The target is the plasmid mobilization relaxosome protein MobC from Oscillospiraceae, or possibly one domain of it.

Target sequence: MSRNIVRHLRFSKSEYEAVSRKASYLKMPKGRFIRKIAVQGNMKRYDLYELRKITRAFNYCGDSLGQIRKIAETEKSEYLPEIENLQDRFLNISKSFEKEIKKLRPNVLL

Starting minibinder: MQEEELEEIKEILEKLNEQGERLERSLRDEGDISLIDFIAQVEDAAAAVQALVNLLARRVKRLREQEAANN

Modelled complex:
């Protein structure tokens, strides 16, 4: 048994509640959960908050490009085909990003 | 001025095309890019889309005011 090093950590109430919810969701003791994330986790694979920010930004871009498309159609703008191509491009990027996220994260949802 | 608006729209569209191409390449290369770098690229694209939304919102407001004045 090689776990003989003890360290004390202080958490805010909100930090401790978040750790507790995530550990409970995974049916894992808090100590094991904290060690697993600190040892095996990396910023590329585990920052759920940042990944959610990206998803929200893509959704905002998609909605905004849809509004832009309506304006271009109404005005019969010469840029309508380019706007349509951008809309398709960003939709495909969003889909591809979701696929890559599934590859980069363990099959344990957070 | 309409000419200035059209030039600004064109510049933003060109920037968005370049940013989209970079994002597509990053994803095609199977994640050699760090997630932090990818987040920064997406945030840059979102900022450009926001700029376009703001520009077109001003244009829509102007057109609605002109339509109201004609009626």
């Amino acid at each position: 048994m090689s776990r003989n090093i003890v360290r004390h950590l202080r958490f805010s109430k909100s930090e401790y509640e978040a750790v507790s919810r995530k550990a409970s969701y995974l049916k894992m003791p808090k100590g094991r959960f904290i060690r697993k994330i600190a040892v095996q986790g990396n910023m590329k694979r585990y920052d759920l908050y940042e990944l959610r920010k990206i998803t929200r930004a893509f959704n905002y871009c998609g909605d905004s490009l849809g509004q832009i498309r309506k304006i271009a159609e109404t005005e019969k703008s010469e840029y309508l085909p380019e706007i349509e191509n951008l809309q398709d491009r960003f939709l495909n990027i969003s889909k591809s990003f979701e696929k890559e996220i599934k590859k980069l994260r363990p099959n344990v949802l957070l | 001025m309409q000419e200035e608006e059209l030039e600004e729209i064109k510049e933003i569209l060109e920037k968005l095309n370049e940013q989209g191409e970079r994002l597509e390449r990053s994803l095609r290369d199977e994640g050699d890019i760090s997630l932090i770098d990818f987040i920064a690229q997406v945030e840059d694209a979102a900022a450009a889309v926001q700029a376009l939304v703001n520009l077109l919102a001003r244009r829509v407001k102007r057109l609605r005011e002109q339509e109201a004045a004609n009626n």

Every structure and outcome here comes from a computer prediction of the interface, and none is measured.

## Design 1: E24R

Applied to the starting binder, our first reference, E24R is predicted to disfavor binding. It turns a negative charge on the binder's first helix into a positive one. Neither version can be placed reliably on the target, so contacts cannot tell us why.

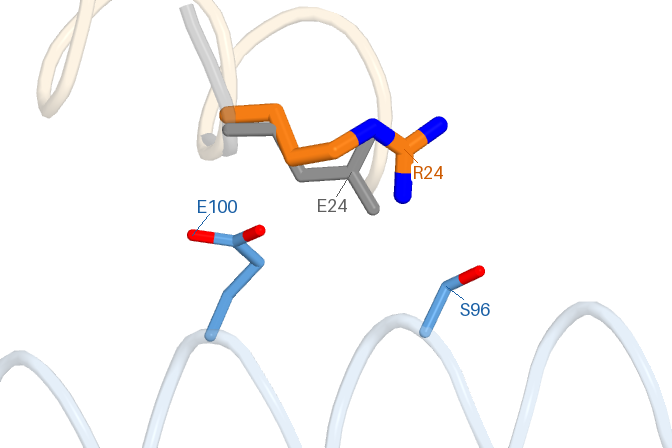
E24R with the old binder overlaid on the new pose, showing the old side chain in gray, the new one in orange, and target Ser96 and Glu100 in blue. Throughout, dashed lines are the polar contacts of just the one model drawn; the text goes by what most predictions agree on, which may be fewer bonds.

## Design 2: E14Q, L27Y, L56E

The way I see it, E14Q with L27Y and L56E is a predicted loss for binding. The first helix gives up a charge and gains a ring, while the second trades a leucine for an acid. The placement remains uncertain, and I cannot single out a cause.

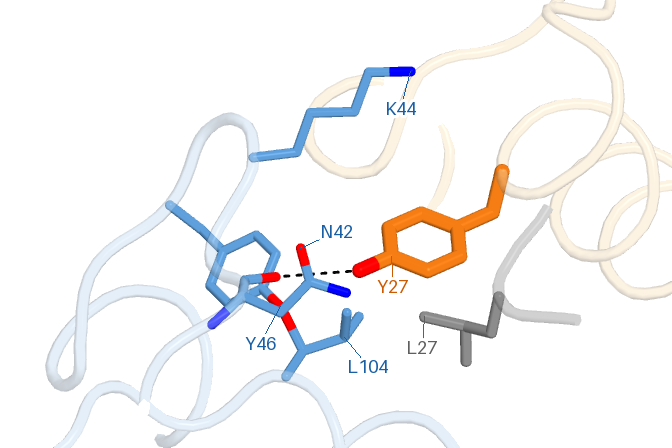
L27Y with target Asn42, Lys44, Tyr46 and Leu104, the old binder overlaid on the new pose.

## Design 3: E24K

If E24K is applied to the binder, predicted binding goes down. Both lysine and arginine now fare worse than glutamate, which suggests that a positive charge is unwelcome here, though we have no trustworthy contacts to show it.

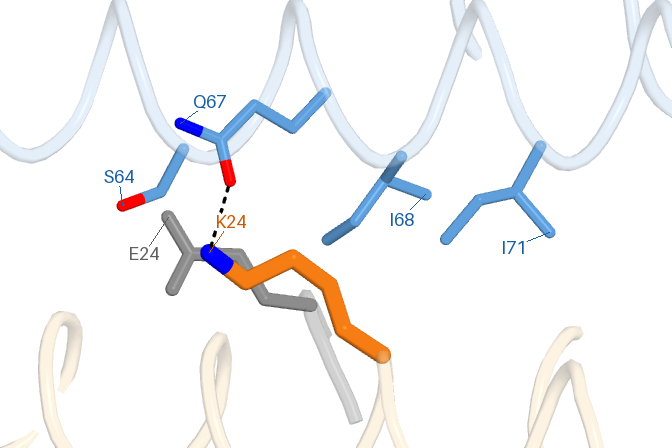
E24K with target Ser64, Gln67, Ile68 and Ile71, the old binder overlaid on the new pose.

## Design 4: V49Y

Applied to the reference, V49Y is expected to disfavor binding. A compact hydrophobic residue on the second helix becomes a large aromatic one. Bulk may be the trouble, but neither binder docks convincingly, so that is a guess.

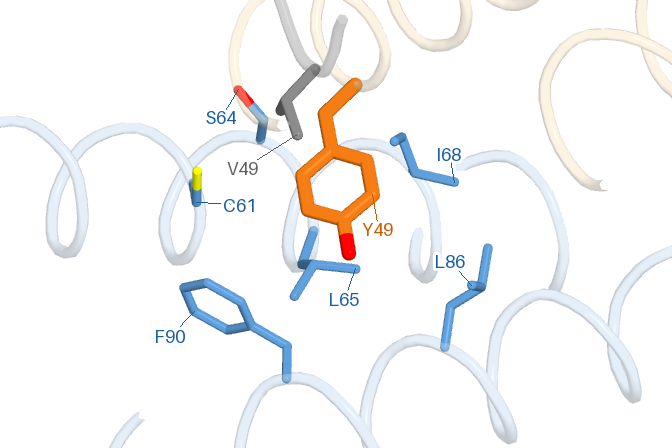
V49Y with target Cys61, Ser64, Leu65, Ile68, Leu86 and Phe90.

## Design 5: N17D

As I read it, N17D is a loss for predicted binding. This first-helix side chain keeps roughly its size, but exchanges a hydrogen bond donor for a negative charge. Its partners, if any, are unresolved.

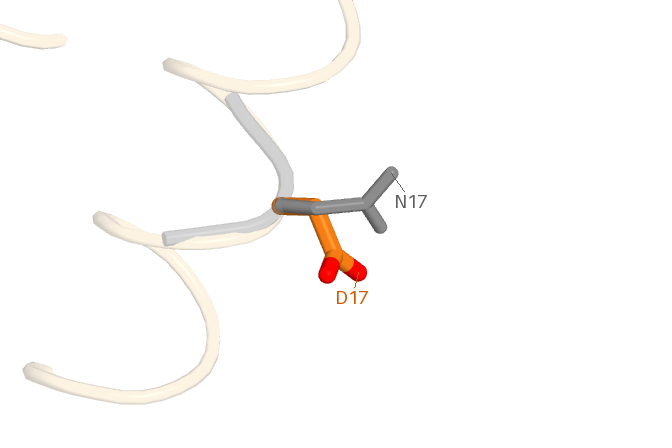
N17D with the old binder overlaid on the new pose and no target residue near enough to draw.

## Design 6: E43Q, L52V

If we apply E43Q and L52V, modelled binding goes down. The second helix loses a charge and has a leucine shortened to valine, which is less suited to helices. We still have no dependable complex to explain the result.

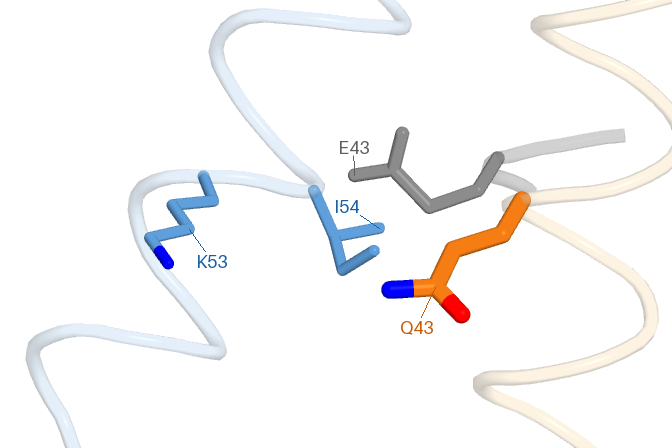
E43Q with target Lys53 and Ile54.

## Design 7: L13F, V49G

Applied to the reference, L13F and V49G are predicted to disfavor binding. One enlarges a side chain on the first helix, and the other removes one from the second. Glycine could loosen that helix, but the pose is too uncertain to support an explanation.

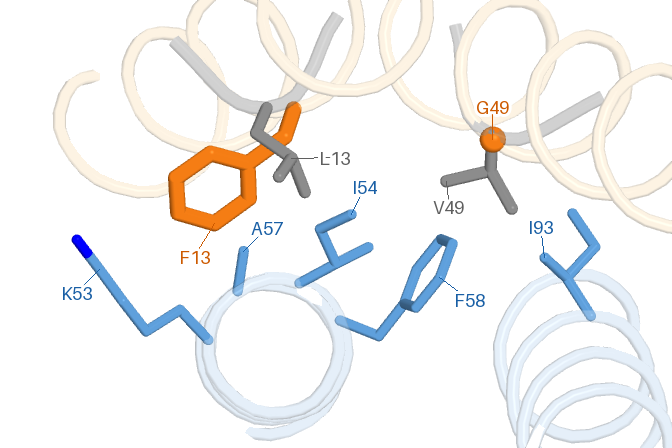
L13F and V49G with target Lys53, Ile54, Ala57, Phe58 and Ile93, the old binder overlaid on the new pose.

## Design 8: S34D, E43D

The way I see it, S34D with E43D is more or less a non-event for predicted binding. We add an acid to the connecting loop and shorten one on the second helix. The binder still finds no clear position, and the starting sequence remains our reference.

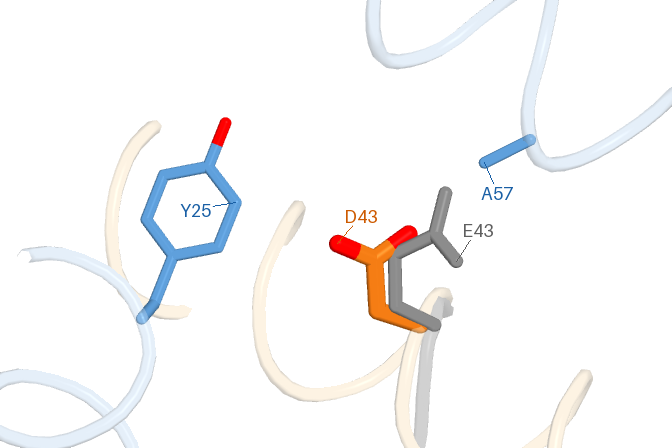
E43D with target Tyr25 and Ala57, the old binder overlaid on the new pose.

## Design 9: G20A, V60D

If G20A and V60D are applied to the binder, predicted binding goes up sharply. For the first time, we have a confident arrangement to inspect. Binder Ala20, on the first helix, rests against target Arg89 and Phe90, while binder Asp60, on the second, has no consistent partner on the target.

Alanine favors a helix more than glycine does and supplies a methyl group for packing, so it is the tempting explanation. But the mutations arrive together, and the aspartate may help indirectly. We carry both forward as the new reference.

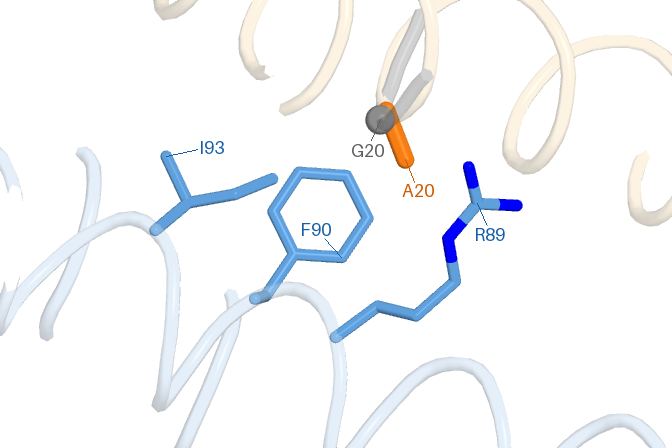
G20A with target Arg89, Phe90 and Ile93.

## Design 10: L13I, A48S, Q50K

Applied to the reference, L13I, A48S and Q50K are predicted to favor binding strongly. Binder Ile13 keeps the leucine's contacts with target Tyr79, Glu82 and Ile83, and adds Leu86. On the second helix, position 48 has no lasting target contact before or after. Binder Lys50 still lies against target Tyr60, but lacks the hydrogen bond that glutamine makes there.

Elsewhere, binder Glu24 gains packing against target Arg89, and binder Val49 against target Leu65. I infer a closer fit along both helices, without crediting any one mutation. All three enter the reference.

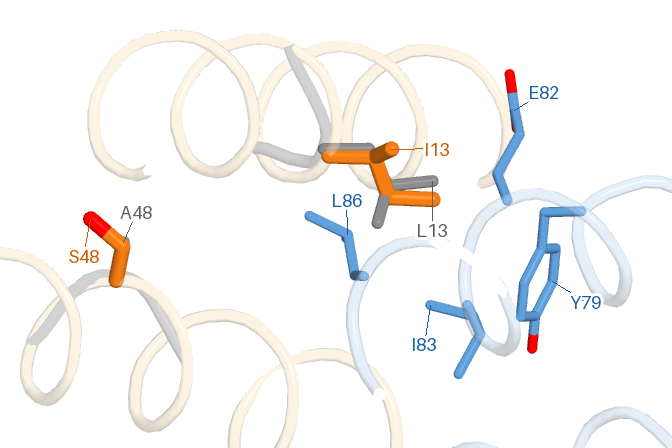
L13I and A48S with target Tyr79, Glu82, Ile83 and Leu86, the old binder overlaid on the new pose.

## Design 11: A20Q, E24Q, E43H

To my eye, A20Q with E24Q and E43H is a large predicted loss for binding. In the reference, binder Ala20 sits against target Arg89 and Phe90. Binder Glu24 forms a salt bridge with that arginine and also touches target Ile93, while binder Glu43 only grazes target Lys53 and Ala57.

After the mutations, there is no reliable pose. Crowding at position 20 and removal of the charge at 24 are both plausible causes, though I cannot exclude the histidine.

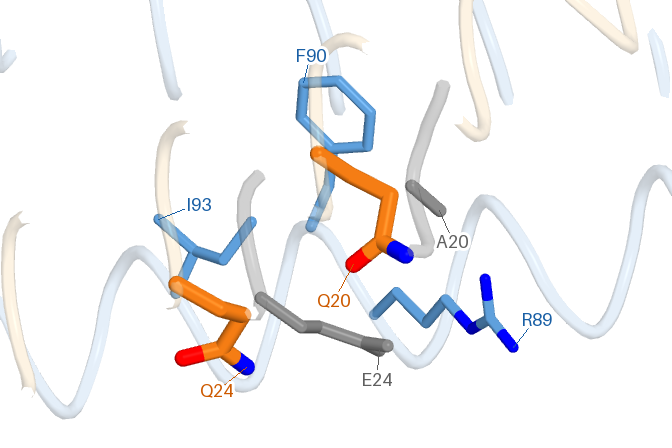
A20Q and E24Q with target Arg89, Phe90 and Ile93.

## Design 12: E21K, V49S, L52T

If we apply E21K, V49S and L52T, computed binding drops steeply. Beforehand, binder Val49 meets target Ser64 and Leu65, binder Leu52 meets target Ile68, and binder Glu21 just brushes target Arg89. Afterward, the placement is uncertain. Serine and threonine probably cover this largely hydrophobic patch poorly, and a lysine near the arginine could add repulsion.

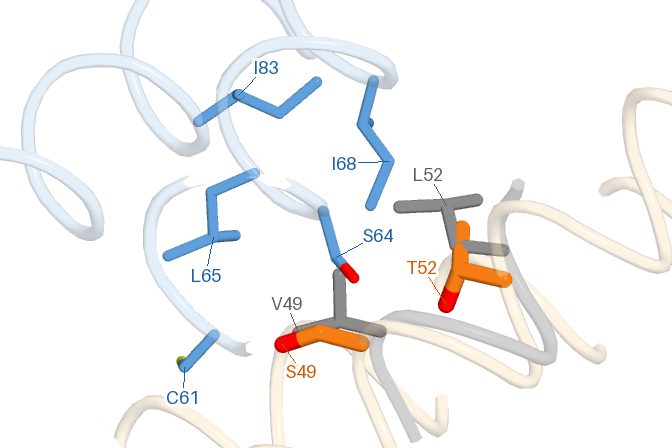
V49S and L52T with target Cys61, Ser64, Leu65, Ile68 and Ile83.

## Design 13: L16F

Applied to the reference, L16F is predicted to disfavor binding heavily. The phenylalanine touches target Leu86 and Phe90, just as the leucine does. Now consider its neighbors on the first helix: binder Asn17 loses its packing against target Leu86, and binder Ala20 loses target Phe90. My inference is that the ring props the helices apart, preserving its own contacts at its neighbors' expense.

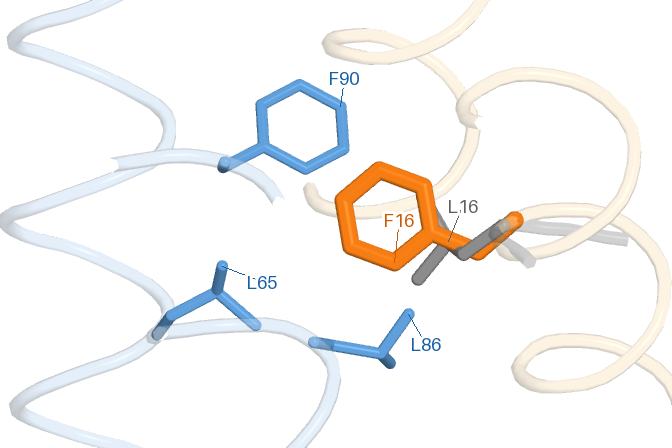
L16F with target Leu65, Leu86 and Phe90.

## Design 14: K10M, L35I, K50P

The way I see it, K10M with L35I and K50P is a major loss for modelled binding. Binder position 10 trades a salt bridge with target Glu78 for packing against Tyr79. Binder Leu35 lies against target Glu50, Phe97 and Ile101, whereas isoleucine merely skims target Leu51. Binder Pro50 retains contact with target Tyr60, but proline lacks the backbone hydrogen bond donor that a helix relies on.

Binder Phe38 also gains target Ile54, and binder Leu6 loses target Glu78. Any of the three mutations could contribute to the decline.

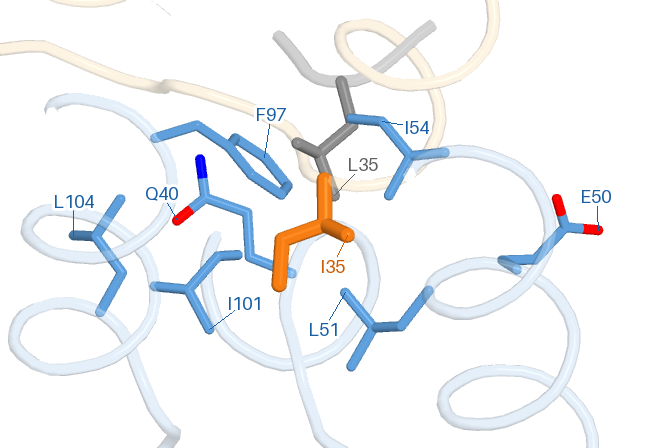
L35I with target Gln40, Glu50, Leu51, Ile54, Phe97, Ile101 and Leu104.

## Design 15: L16Y, K50R

If L16Y and K50R are applied to the binder, predicted binding falls a long way. The reference has binder Leu16 against target Leu86 and Phe90, and binder Lys50 against target Tyr60. The mutant cannot be positioned with confidence. Arginine preserves the charge, so I suspect the tyrosine, given how phenylalanine fares there, but this design does not separate them. Design 10 remains the reference.

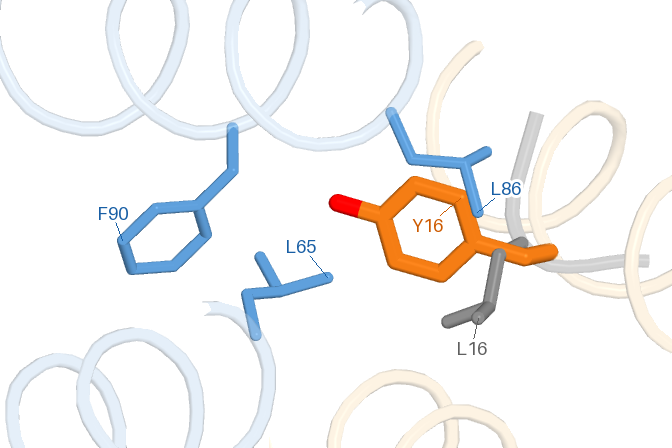
L16Y with target Leu65, Leu86 and Phe90.

## Design 16: I39A

Applied to the reference, I39A is predicted to favor binding. Binder Ile39, early in the second helix, touches target Glu50, Lys53 and Ile54, and alanine keeps only Ile54. Yet its neighbors gain: binder Leu35 reaches target Leu51, binder Ile36 reaches target Glu50, and binder Phe38 reaches target Ile54. The smaller side chain seems to let this end of the helix settle closer. We keep the mutation.

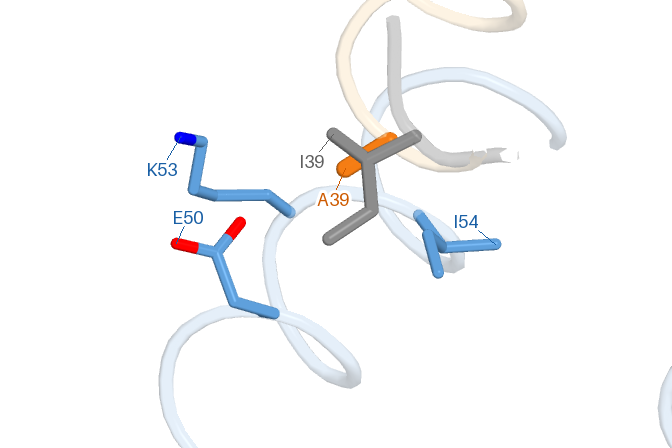
I39A with target Glu50, Lys53 and Ile54.

## What this target wants

Design 16 is the best overall, with a confident interface and far better predicted binding than the start. It carries L13I, G20A, I39A, A48S, Q50K and V60D.

Final sequence: MQEEELEEIKEIIEKLNEQAERLERSLRDEGDISLIDFAAQVEDAAASVKALVNLLARRDKRLREQEAANN

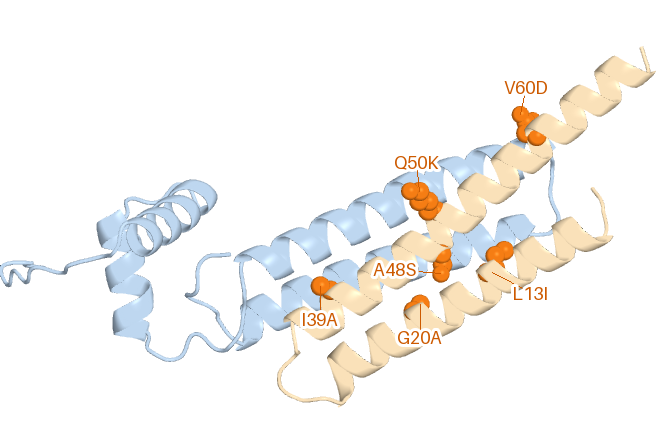
The whole final complex, with the target in pale blue, the binder in pale orange, and side chains that differ from the start as orange spheres.

The predictions favor two helices with a largely hydrophobic face of carefully sized side chains. On the first, they favor aliphatic residues at binder positions 13 and 16, covering target Tyr79, Ile83, Leu86 and Phe90, and a small alanine at 20. Binder Leu23 and Leu27 extend that face to target Ile93 and Phe97.

On the second helix, they favor alanine at 39, with binder Leu35, Ile36 and Phe38 covering target Glu50, Leu51 and Ile54. Binder Val42 meets target Ala57 and Phe58, and nonpolar residues at binder positions 49, 52, 53 and 56 cover target Leu65 and Ile68.

The favored design also has matching polar partners. Binder Lys10, Glu24 and Arg59 form salt bridges with target Glu78, Arg89 and Glu75, respectively, and binder Asn17 hydrogen bonds to target Arg89.

The clearest predicted warning is against an aromatic ring at binder position 16. Before any pose is established, the predictions also disfavor a positive charge at 24, aspartate at 17 and tyrosine at 49. Less certainly, because these mutations come in groups, they argue against a larger residue at 20, small polar residues at 49 and 52, proline at 50, and giving up the salt bridges at 10 and 24.